# Editing a minibinder against the UPF0311 protein BL253_21985

The target was the UPF0311 protein BL253_21985 from Pseudofrankia asymbiotica.

Target sequence: MRGAVAVRLLEPELAFAFEAQVRIAEPVQVTREPEELRFIPITGGVVTGPRLNGEVLPYGGDWAATRRGETTLDARYLLRADDGGIIDVHNRGIGYVGPEAMERLRAGEPLNEANFYFRTSPVFRTDAPAHTWLTSTVFIGMARREDGMVCIRFFALS

Starting binder: MSTKRLIRKRLVEIVEEIAEENGGSPNVFSDKKIVKELKKALKKAYKEIMEKYAKDDPNAKKKIKKFEKKLDKDLFGSFFQMDLLLVMDIVDTV

Co-folded model of the target and the binder:
């Protein structure tokens, strides 16, 4: 039998916290080449989840920049929690389909998360007493398009 | 091959064909005139396939109208790969 077990480094664990279903409107084209920059207005939405419920407020947006098939997402907006607390969101991410996913789409395969890469690293700011845990936690976002909305499932790193 | 798979294949072809016909840049759908052409072609193809292969589906006319309405509401034009994801989402949800 070997001696004492060596000290183990922690494995990261992710726990689903909440989803934002974000409604958007027609983009404003800012640049076209060599980088396509668009401002995508946010018009509202819903927040649901075990740790946060509320709504997405209008007047935010996403500065989406696409170059060489990769999109950098840079969204800024507010949430209002059911208790009235206001939460600032700065959600940056990376989106692309890739050549293997394009082959699947050309073959008529159904849409699913395997058809694209769409991941985010949000930062939240708030002083609302019930929601300050958002400001001291690192999150990952899993984004998708569904029913015309941009839907992001947020997972807390523990 | 299912009707939905046939639709997906044909609509992907149309997006790529129209992009190539208009210069081949992935940003071609930032042009509103080209987006209008794209929407027209996608609606025509969806309707033709549904009428040919789903004529016995009692909801076929409703699905055609819903596809057209969602396309007009949600497709604004962008980098063409993102437009493909949106079009496929519409096909799958109608």
């Amino acid at each position: 039998m070997r001696g004492a077990v060596a000290v183990r480094l922690l494995e990261p664990e992710l726990a689903f916290a909440f989803e934002a279903q974000v409604r958007i409107a027609e983009p404003v084209q800012v640049t076209r080449e060599p980088e396509e920059l668009r401002f995508i207005p946010i018009t509202g939405g819903v927040v649901t989840g075990p740790r946060l419920n509320g709504e997405v407020l209008p007047y935010g947006g996403d500065w989406a920049a696409t170059r060489r098939g990769e999109t950098t997402l840079d969204a800024r907006y507010l949430l209002r929690a059911d208790d009235g607390g206001i939460i600032d969101v700065h959600n940056r991410g990376i989106g692309y389909v890739g050549p293997e996913a394009m082959e699947r789409l050309r073959a008529g395969e159904p849409l699913n998360e395997a058809n694209f890469y769409f991941r985010t690293s949000p930062v939240f700011r708030t002083d609302a007493p019930a929601h300050t845990w958002l400001t001291s936690t690192v999150f990952i976002g899993m984004a998708r398009r569904e029913d015309g909305m941009v839907c992001i499932r947020f997972f807390a790193l523990s | 091959m299912s009707t939905k798979r046939l639709i997906r294949k044909r609509l992907v072809e149309i997006v790529e064909e129209i992009a190539e016909e208009n210069g081949g840049s992935p940003n071609v759908f930032s042009d509103k005139k080209i987006v209008k052409e794209l929407k027209k072609a996608l609606k025509k193809a969806y309707k033709e396939i549904m009428e040919k292969y789903a004529k016995d589906d009692p909801n076929a006319k409703k699905k055609i109208k819903k596809f057209e309405k969602k396309l007009d509401k949600d497709l604004f034009g962008s980098f063409f790969q993102m437009d493909l994801l949106l079009v496929m989402d519409i096909v799958d949800t109608v």

All structures and binding outcomes here are computed predictions, with no affinity measurements behind them.

## 1. R8M

Arg8, in the binder's first helix, hydrogen-bonded to the backbone of target Gly108 and lay against the Gly108–Pro110 loop. With R8M the modelled interaction became much weaker, and the starting binder remained the working design. Met8 touched only Gly108, and binder Asp92 lost its bond to the target's Leu111 backbone. Methionine lacks arginine's hydrogen-bond donors and charge, which probably mattered here.

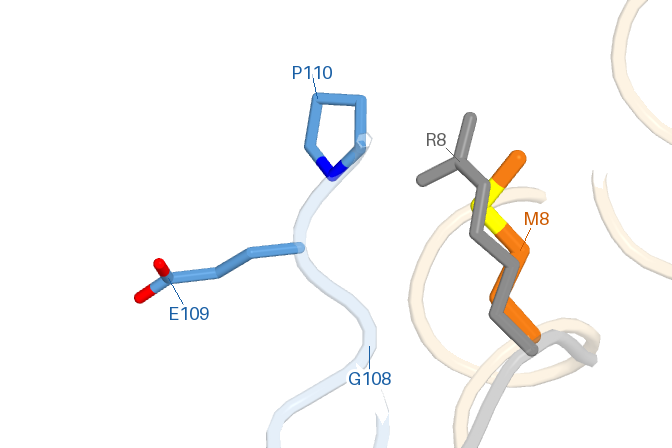
R8M beside target Gly108, Glu109 and Pro110, with the old side chain gray, the new one orange and target residues blue. Here and below, any dashes link polar atoms that lie close in one sampled model; the text follows the consensus of the predictions, so the two can differ.

## 2. L86T

Leu86, in the binder's fourth helix, only grazed target Arg145. L86T strengthened the modelled interaction and entered the working design. Thr86 hydrogen-bonded to Arg145, while binder Asp89 gained a bond to the target's Gly148 backbone and binder Thr93 met target Asp147. A small hydroxyl-bearing side chain probably suited the charged arginine better than a hydrocarbon did.

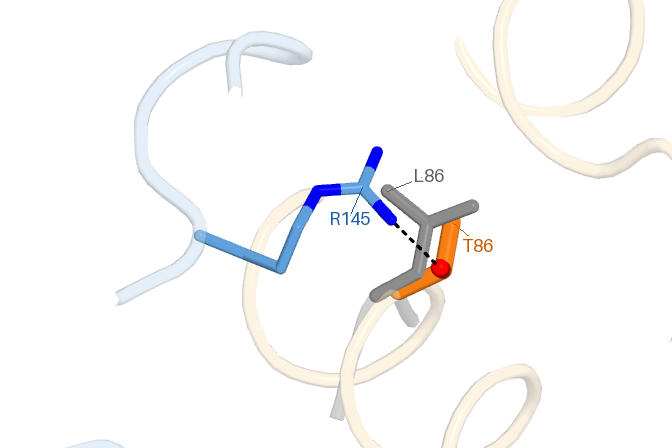
L86T with target Arg145.

## 3. F76S

Phe76, in a binder loop, rested on target Ala25, Glu26 and Pro27. The modelled interaction weakened with F76S, which was dropped. Ser76 hydrogen-bonded to target Arg38 instead, and the salt bridge from binder Lys32 to target Glu26 disappeared. The new bond apparently could not replace the ring's broad contact.

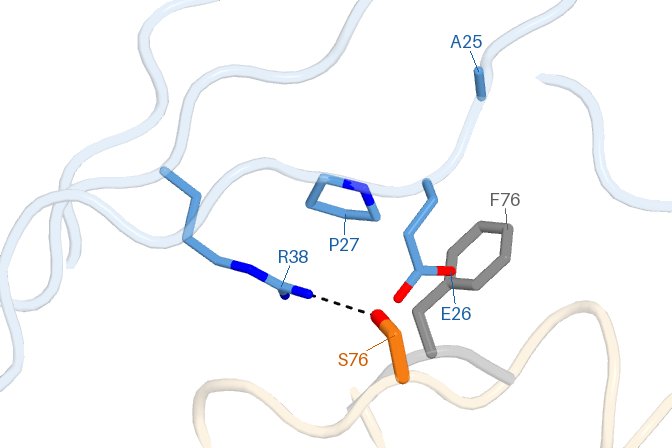
F76S with target Ala25, Glu26, Pro27 and Arg38.

## 4. D74E

Asp74, in the binder's third helix, made marginal contact with target Gly148. D74E left the modelled interaction essentially unchanged and was not kept. Glu74 was equally peripheral, so the longer acid seemed to find no additional partner.

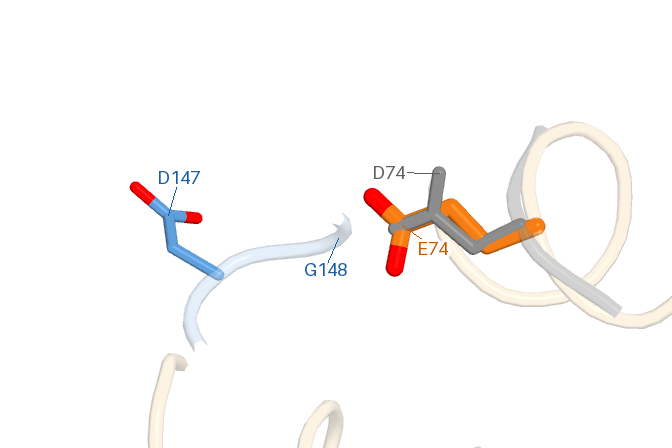
D74E near target Asp147 and Gly148.

## 5. S78A

Binder loop residue Ser78 lay against target Arg38. After S78A the modelled interaction was about as strong as before, and serine stayed. Ala78 kept the contact and bonded to Arg38 through its own backbone, suggesting that the hydroxyl was dispensable.

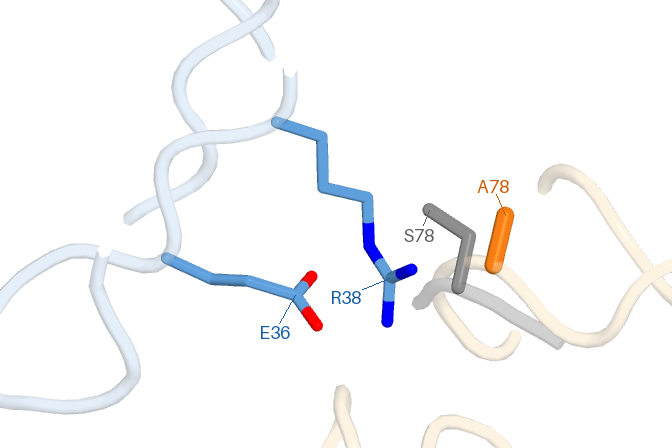
S78A with target Glu36 and Arg38.

## 6. R5Q

Arg5, in the binder's first helix, hydrogen-bonded to the backbone of target Ala107 and touched Gly108. R5Q made no appreciable difference to the modelled interaction and was set aside. Gln5 reproduced both contacts, so a neutral hydrogen-bond donor appeared sufficient.

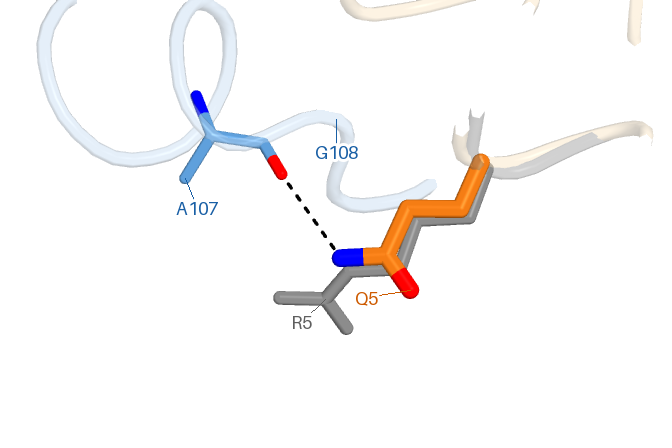
R5Q with target Ala107 and Gly108.

## 7. R8L

R8L replaced the binder arginine that bonded to target Gly108 and also contacted Glu109 and Pro110. The modelled interaction was far weaker, so Arg8 stayed. The binder adopted a different pose, with Leu8 against target Leu105. Like methionine, leucine has no side-chain donor, and the shift suggested that arginine helped position the helix.

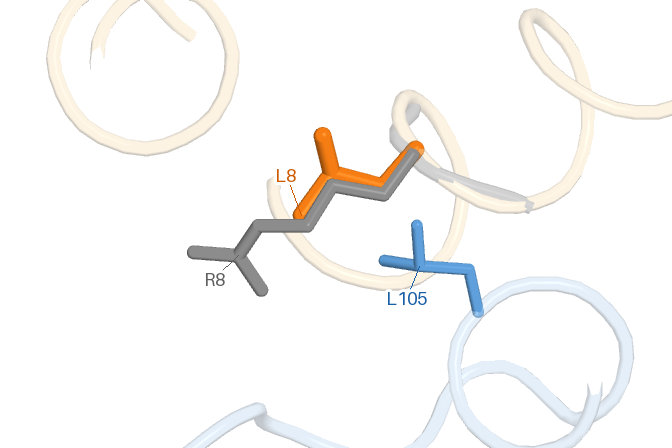
R8L with target Leu105, the old binder laid onto the new pose.

## 8. N27Q, L84Q and L85I

Binder loop residue Asn27 hydrogen-bonded to target Glu33 and the Arg32 backbone and touched Glu36. In the fourth helix, Leu84 contacted target Met102, and Leu85 met Val97 and Phe116. Together, N27Q, L84Q and L85I greatly weakened the modelled interaction, and none was kept. No placement of this variant could be predicted with confidence. Lengthening the amide, putting a polar group on a hydrophobic patch or adding beta-branching could each have contributed.

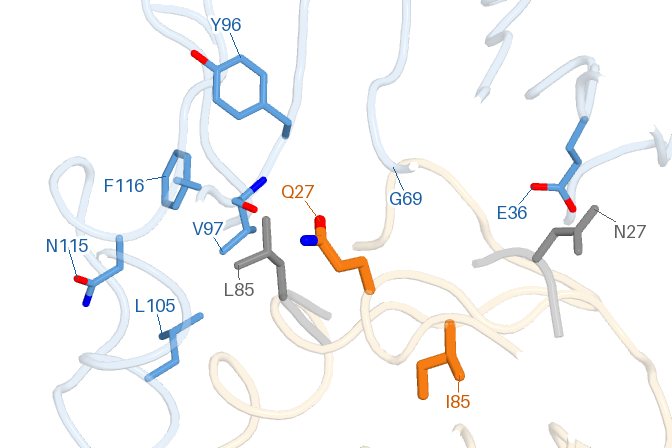
N27Q and L85I, laid onto the earlier pose, with target residues including Glu36, Val97 and Phe116.

## 9. V12F, P26A and F76G

Val12, in the binder's first helix, touched target Arg106. Binder loop residue Pro26 had no consistent partner, while Phe76 covered target Ala25–Pro27. Combining V12F, P26A and F76G gave a much weaker modelled interaction, leaving the working design unchanged. Phe12 reached target Met102, Leu105 and Arg106, but Ala26 only brushed Glu33 and Glu36, and Gly76 hardly met Pro27. Binder Asn27 also lost both hydrogen bonds. These losses may have outweighed the added packing, although no edit was isolated.

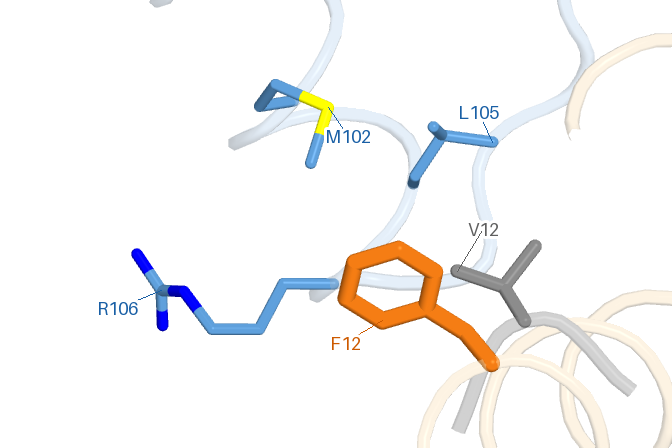
V12F with target Met102, Leu105 and Arg106.

## 10. R8W

R8W put a large aromatic side chain where binder Arg8 bonded to target Gly108 and lay along Gly108–Pro110. Again the modelled interaction weakened sharply, and arginine was retained. Trp8 covered the same three residues but made no hydrogen bond, and binder Arg5 and Lys9 lost contacts with target Ala107. Across all three replacements, the likely missing features were arginine's backbone bond and perhaps its positive charge near target Glu109.

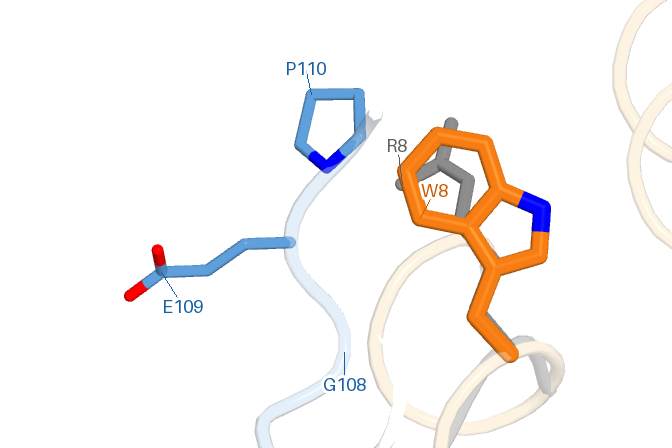
R8W with target Gly108, Glu109 and Pro110.

## 11. S30L, F76G and D89S

Binder loop residue Ser30 hydrogen-bonded to target Arg32, and Phe76 sat on Ala25–Pro27. Asp89, in the fourth helix, touched target Arg145 and Glu146 and bonded to the Asp147 and Gly148 backbones. With S30L, F76G and D89S, the modelled interaction became far weaker, and the set was discarded. Leu30 traded its bonds for packing on target Pro27 and Arg38, Gly76 had no lasting contact, and Ser89 only skimmed the surface. Binder Asn27 again lost its bonds. Several attachment points loosened together, so the cost could not be assigned to one edit.

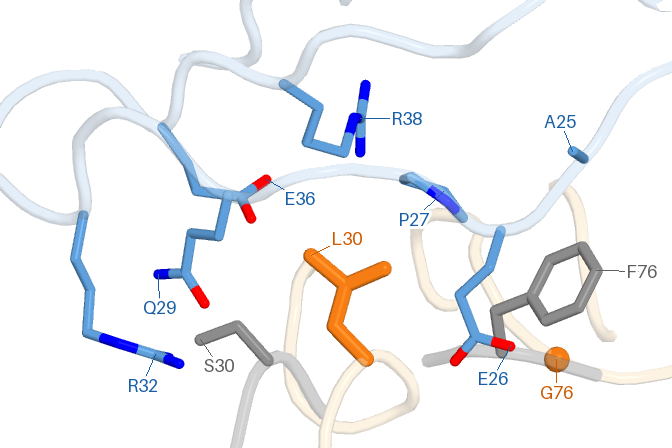
S30L and F76G with target residues including Ala25, Glu26, Pro27, Arg32 and Arg38.

## 12. D92V

Asp92, near the end of the binder's fourth helix, hydrogen-bonded to the backbone of target Leu111. D92V produced a much weaker modelled interaction and was not adopted. The variant had no reliable pose, leaving its contacts unknown. Valine cannot accept a side-chain hydrogen bond, which offered a plausible but uncertain explanation.

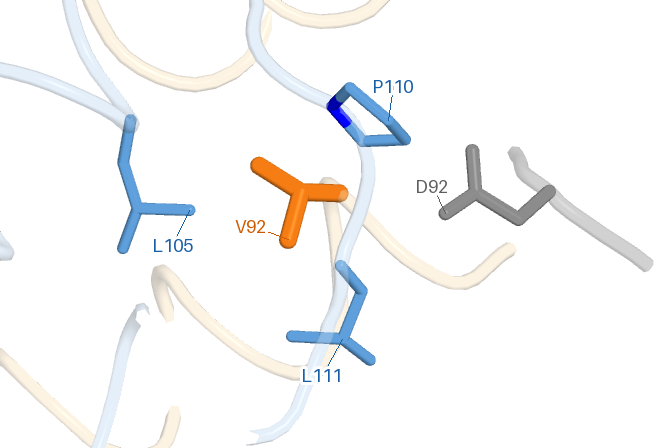
D92V, laid onto the earlier pose, with target Leu105, Pro110 and Leu111.

## 13. D89E

Binder Asp89 lay against target Arg145 and Glu146 and bonded to the Asp147 and Gly148 backbones. Lengthening it through D89E weakened the modelled interaction, so aspartate stayed. Glu89 kept those contacts except the Gly148 bond, and binder Thr93 left target Asp147. With charge conserved, the extra length probably fitted this loop less well.

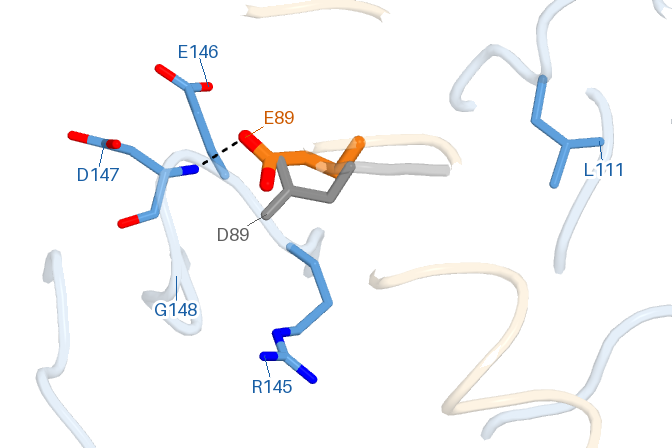
D89E with target Leu111 and Arg145–Gly148.

## 14. K32P, F80N and D89S

Lys32, in the binder's second helix, formed a salt bridge with target Glu26. Binder Phe80 touched target Met102, and Asp89 engaged Arg145–Gly148. The modelled interaction grew stronger with K32P, F80N and D89S, and all three joined the working design. Pro32 had no regular partner, but Asn80 hydrogen-bonded to target Glu36 and Thr66, and Ser89 to the Arg145 backbone. Binder Asp74 also gained a bond to the target's Gly148 backbone. The new polar contacts may have outweighed the lost ones, but no edit could be credited alone, and D89S had also appeared in a much weaker variant.

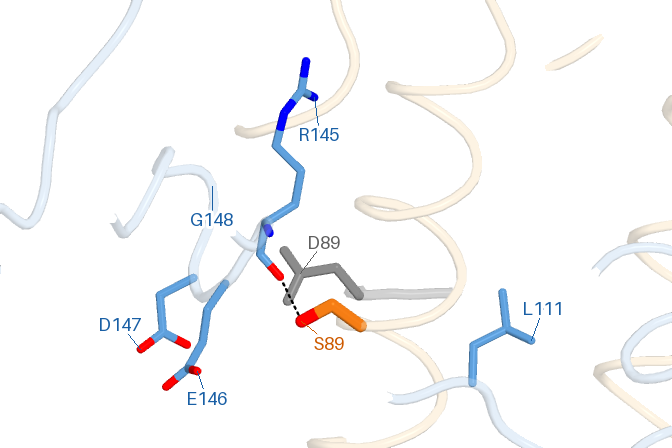
D89S with target Leu111 and Arg145–Gly148.

## 15. F76G

Binder Phe76 now spanned target Ile24 through Pro27. On its own, F76G made the modelled interaction weaker, and phenylalanine was retained. Gly76 scarcely reached target Glu26 and Pro27. Binder Ser78 gained bonds to target Gln29 and Glu36, but binder Ser25, Asn27 and Ser30 each lost one to target Arg32 or Glu33. As with serine, removing the ring probably cost packing that new polar contacts could not recover.

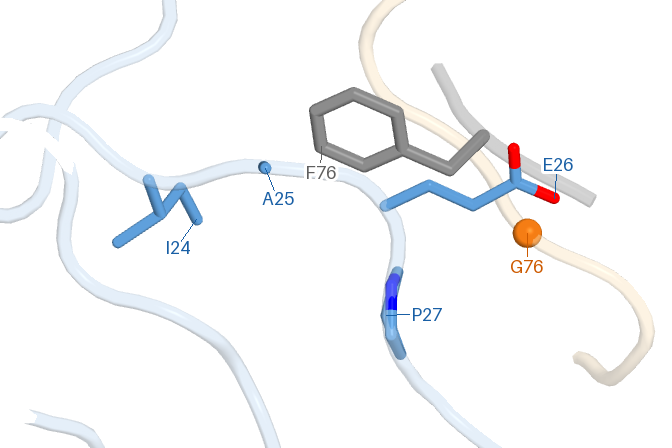
F76G with target Ile24, Ala25, Glu26 and Pro27.

## The final design

Variant 14 was the best overall, carrying K32P, F80N, L86T and D89S. Its modelled interaction was much stronger than the starting binder's, and its interface was predicted with confidence.

Final sequence: MSTKRLIRKRLVEIVEEIAEENGGSPNVFSDPKIVKELKKALKKAYKEIMEKYAKDDPNAKKKIKKFEKKLDKDLFGSFNQMDLLTVMSIVDTV

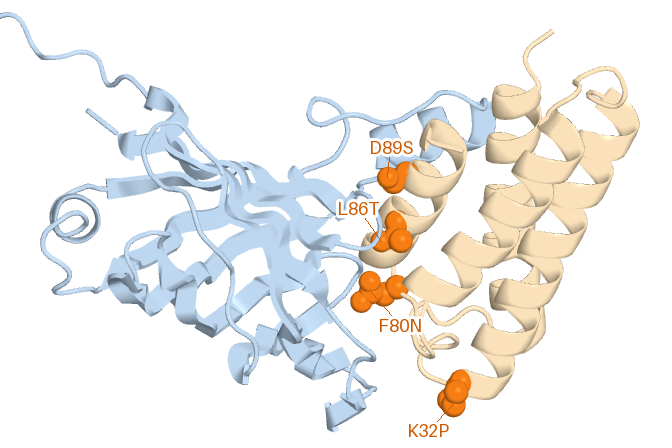
The final complex, with the target pale blue, the binder pale orange and side chains that differ from the start as orange spheres.

## What the target wants from a binder

The predictions favored arginine at binder position 8, bonded to the target's Gly108 backbone, and a large ring at 76, covering target Ile24–Pro27. They also favored a small hydroxyl-bearing residue at 86, facing target Arg145. Asn80 and Ser89 supplied further hydrogen bonds, although their predicted benefit was seen only together with Pro32.

In the final model, binder Met82, Leu84, Leu85 and Met88 covered a hydrophobic surface including target Val97, Met102, Leu105, Phe116 and Phe118. Short polar residues at binder positions 25, 27 and 30 held target Arg32 and Glu33, and binder Asp83 formed salt bridges with target Arg38 and Arg145. None of these positions was tested singly.

Binder positions 5, 74 and 78 tolerated the conservative edits tried. The predictions argued against hydrophobic residues at 8, small residues at 76 and a longer acid at 89. They also disfavored valine at 92, even though Asp92's backbone contact with the target was not evident in the final model.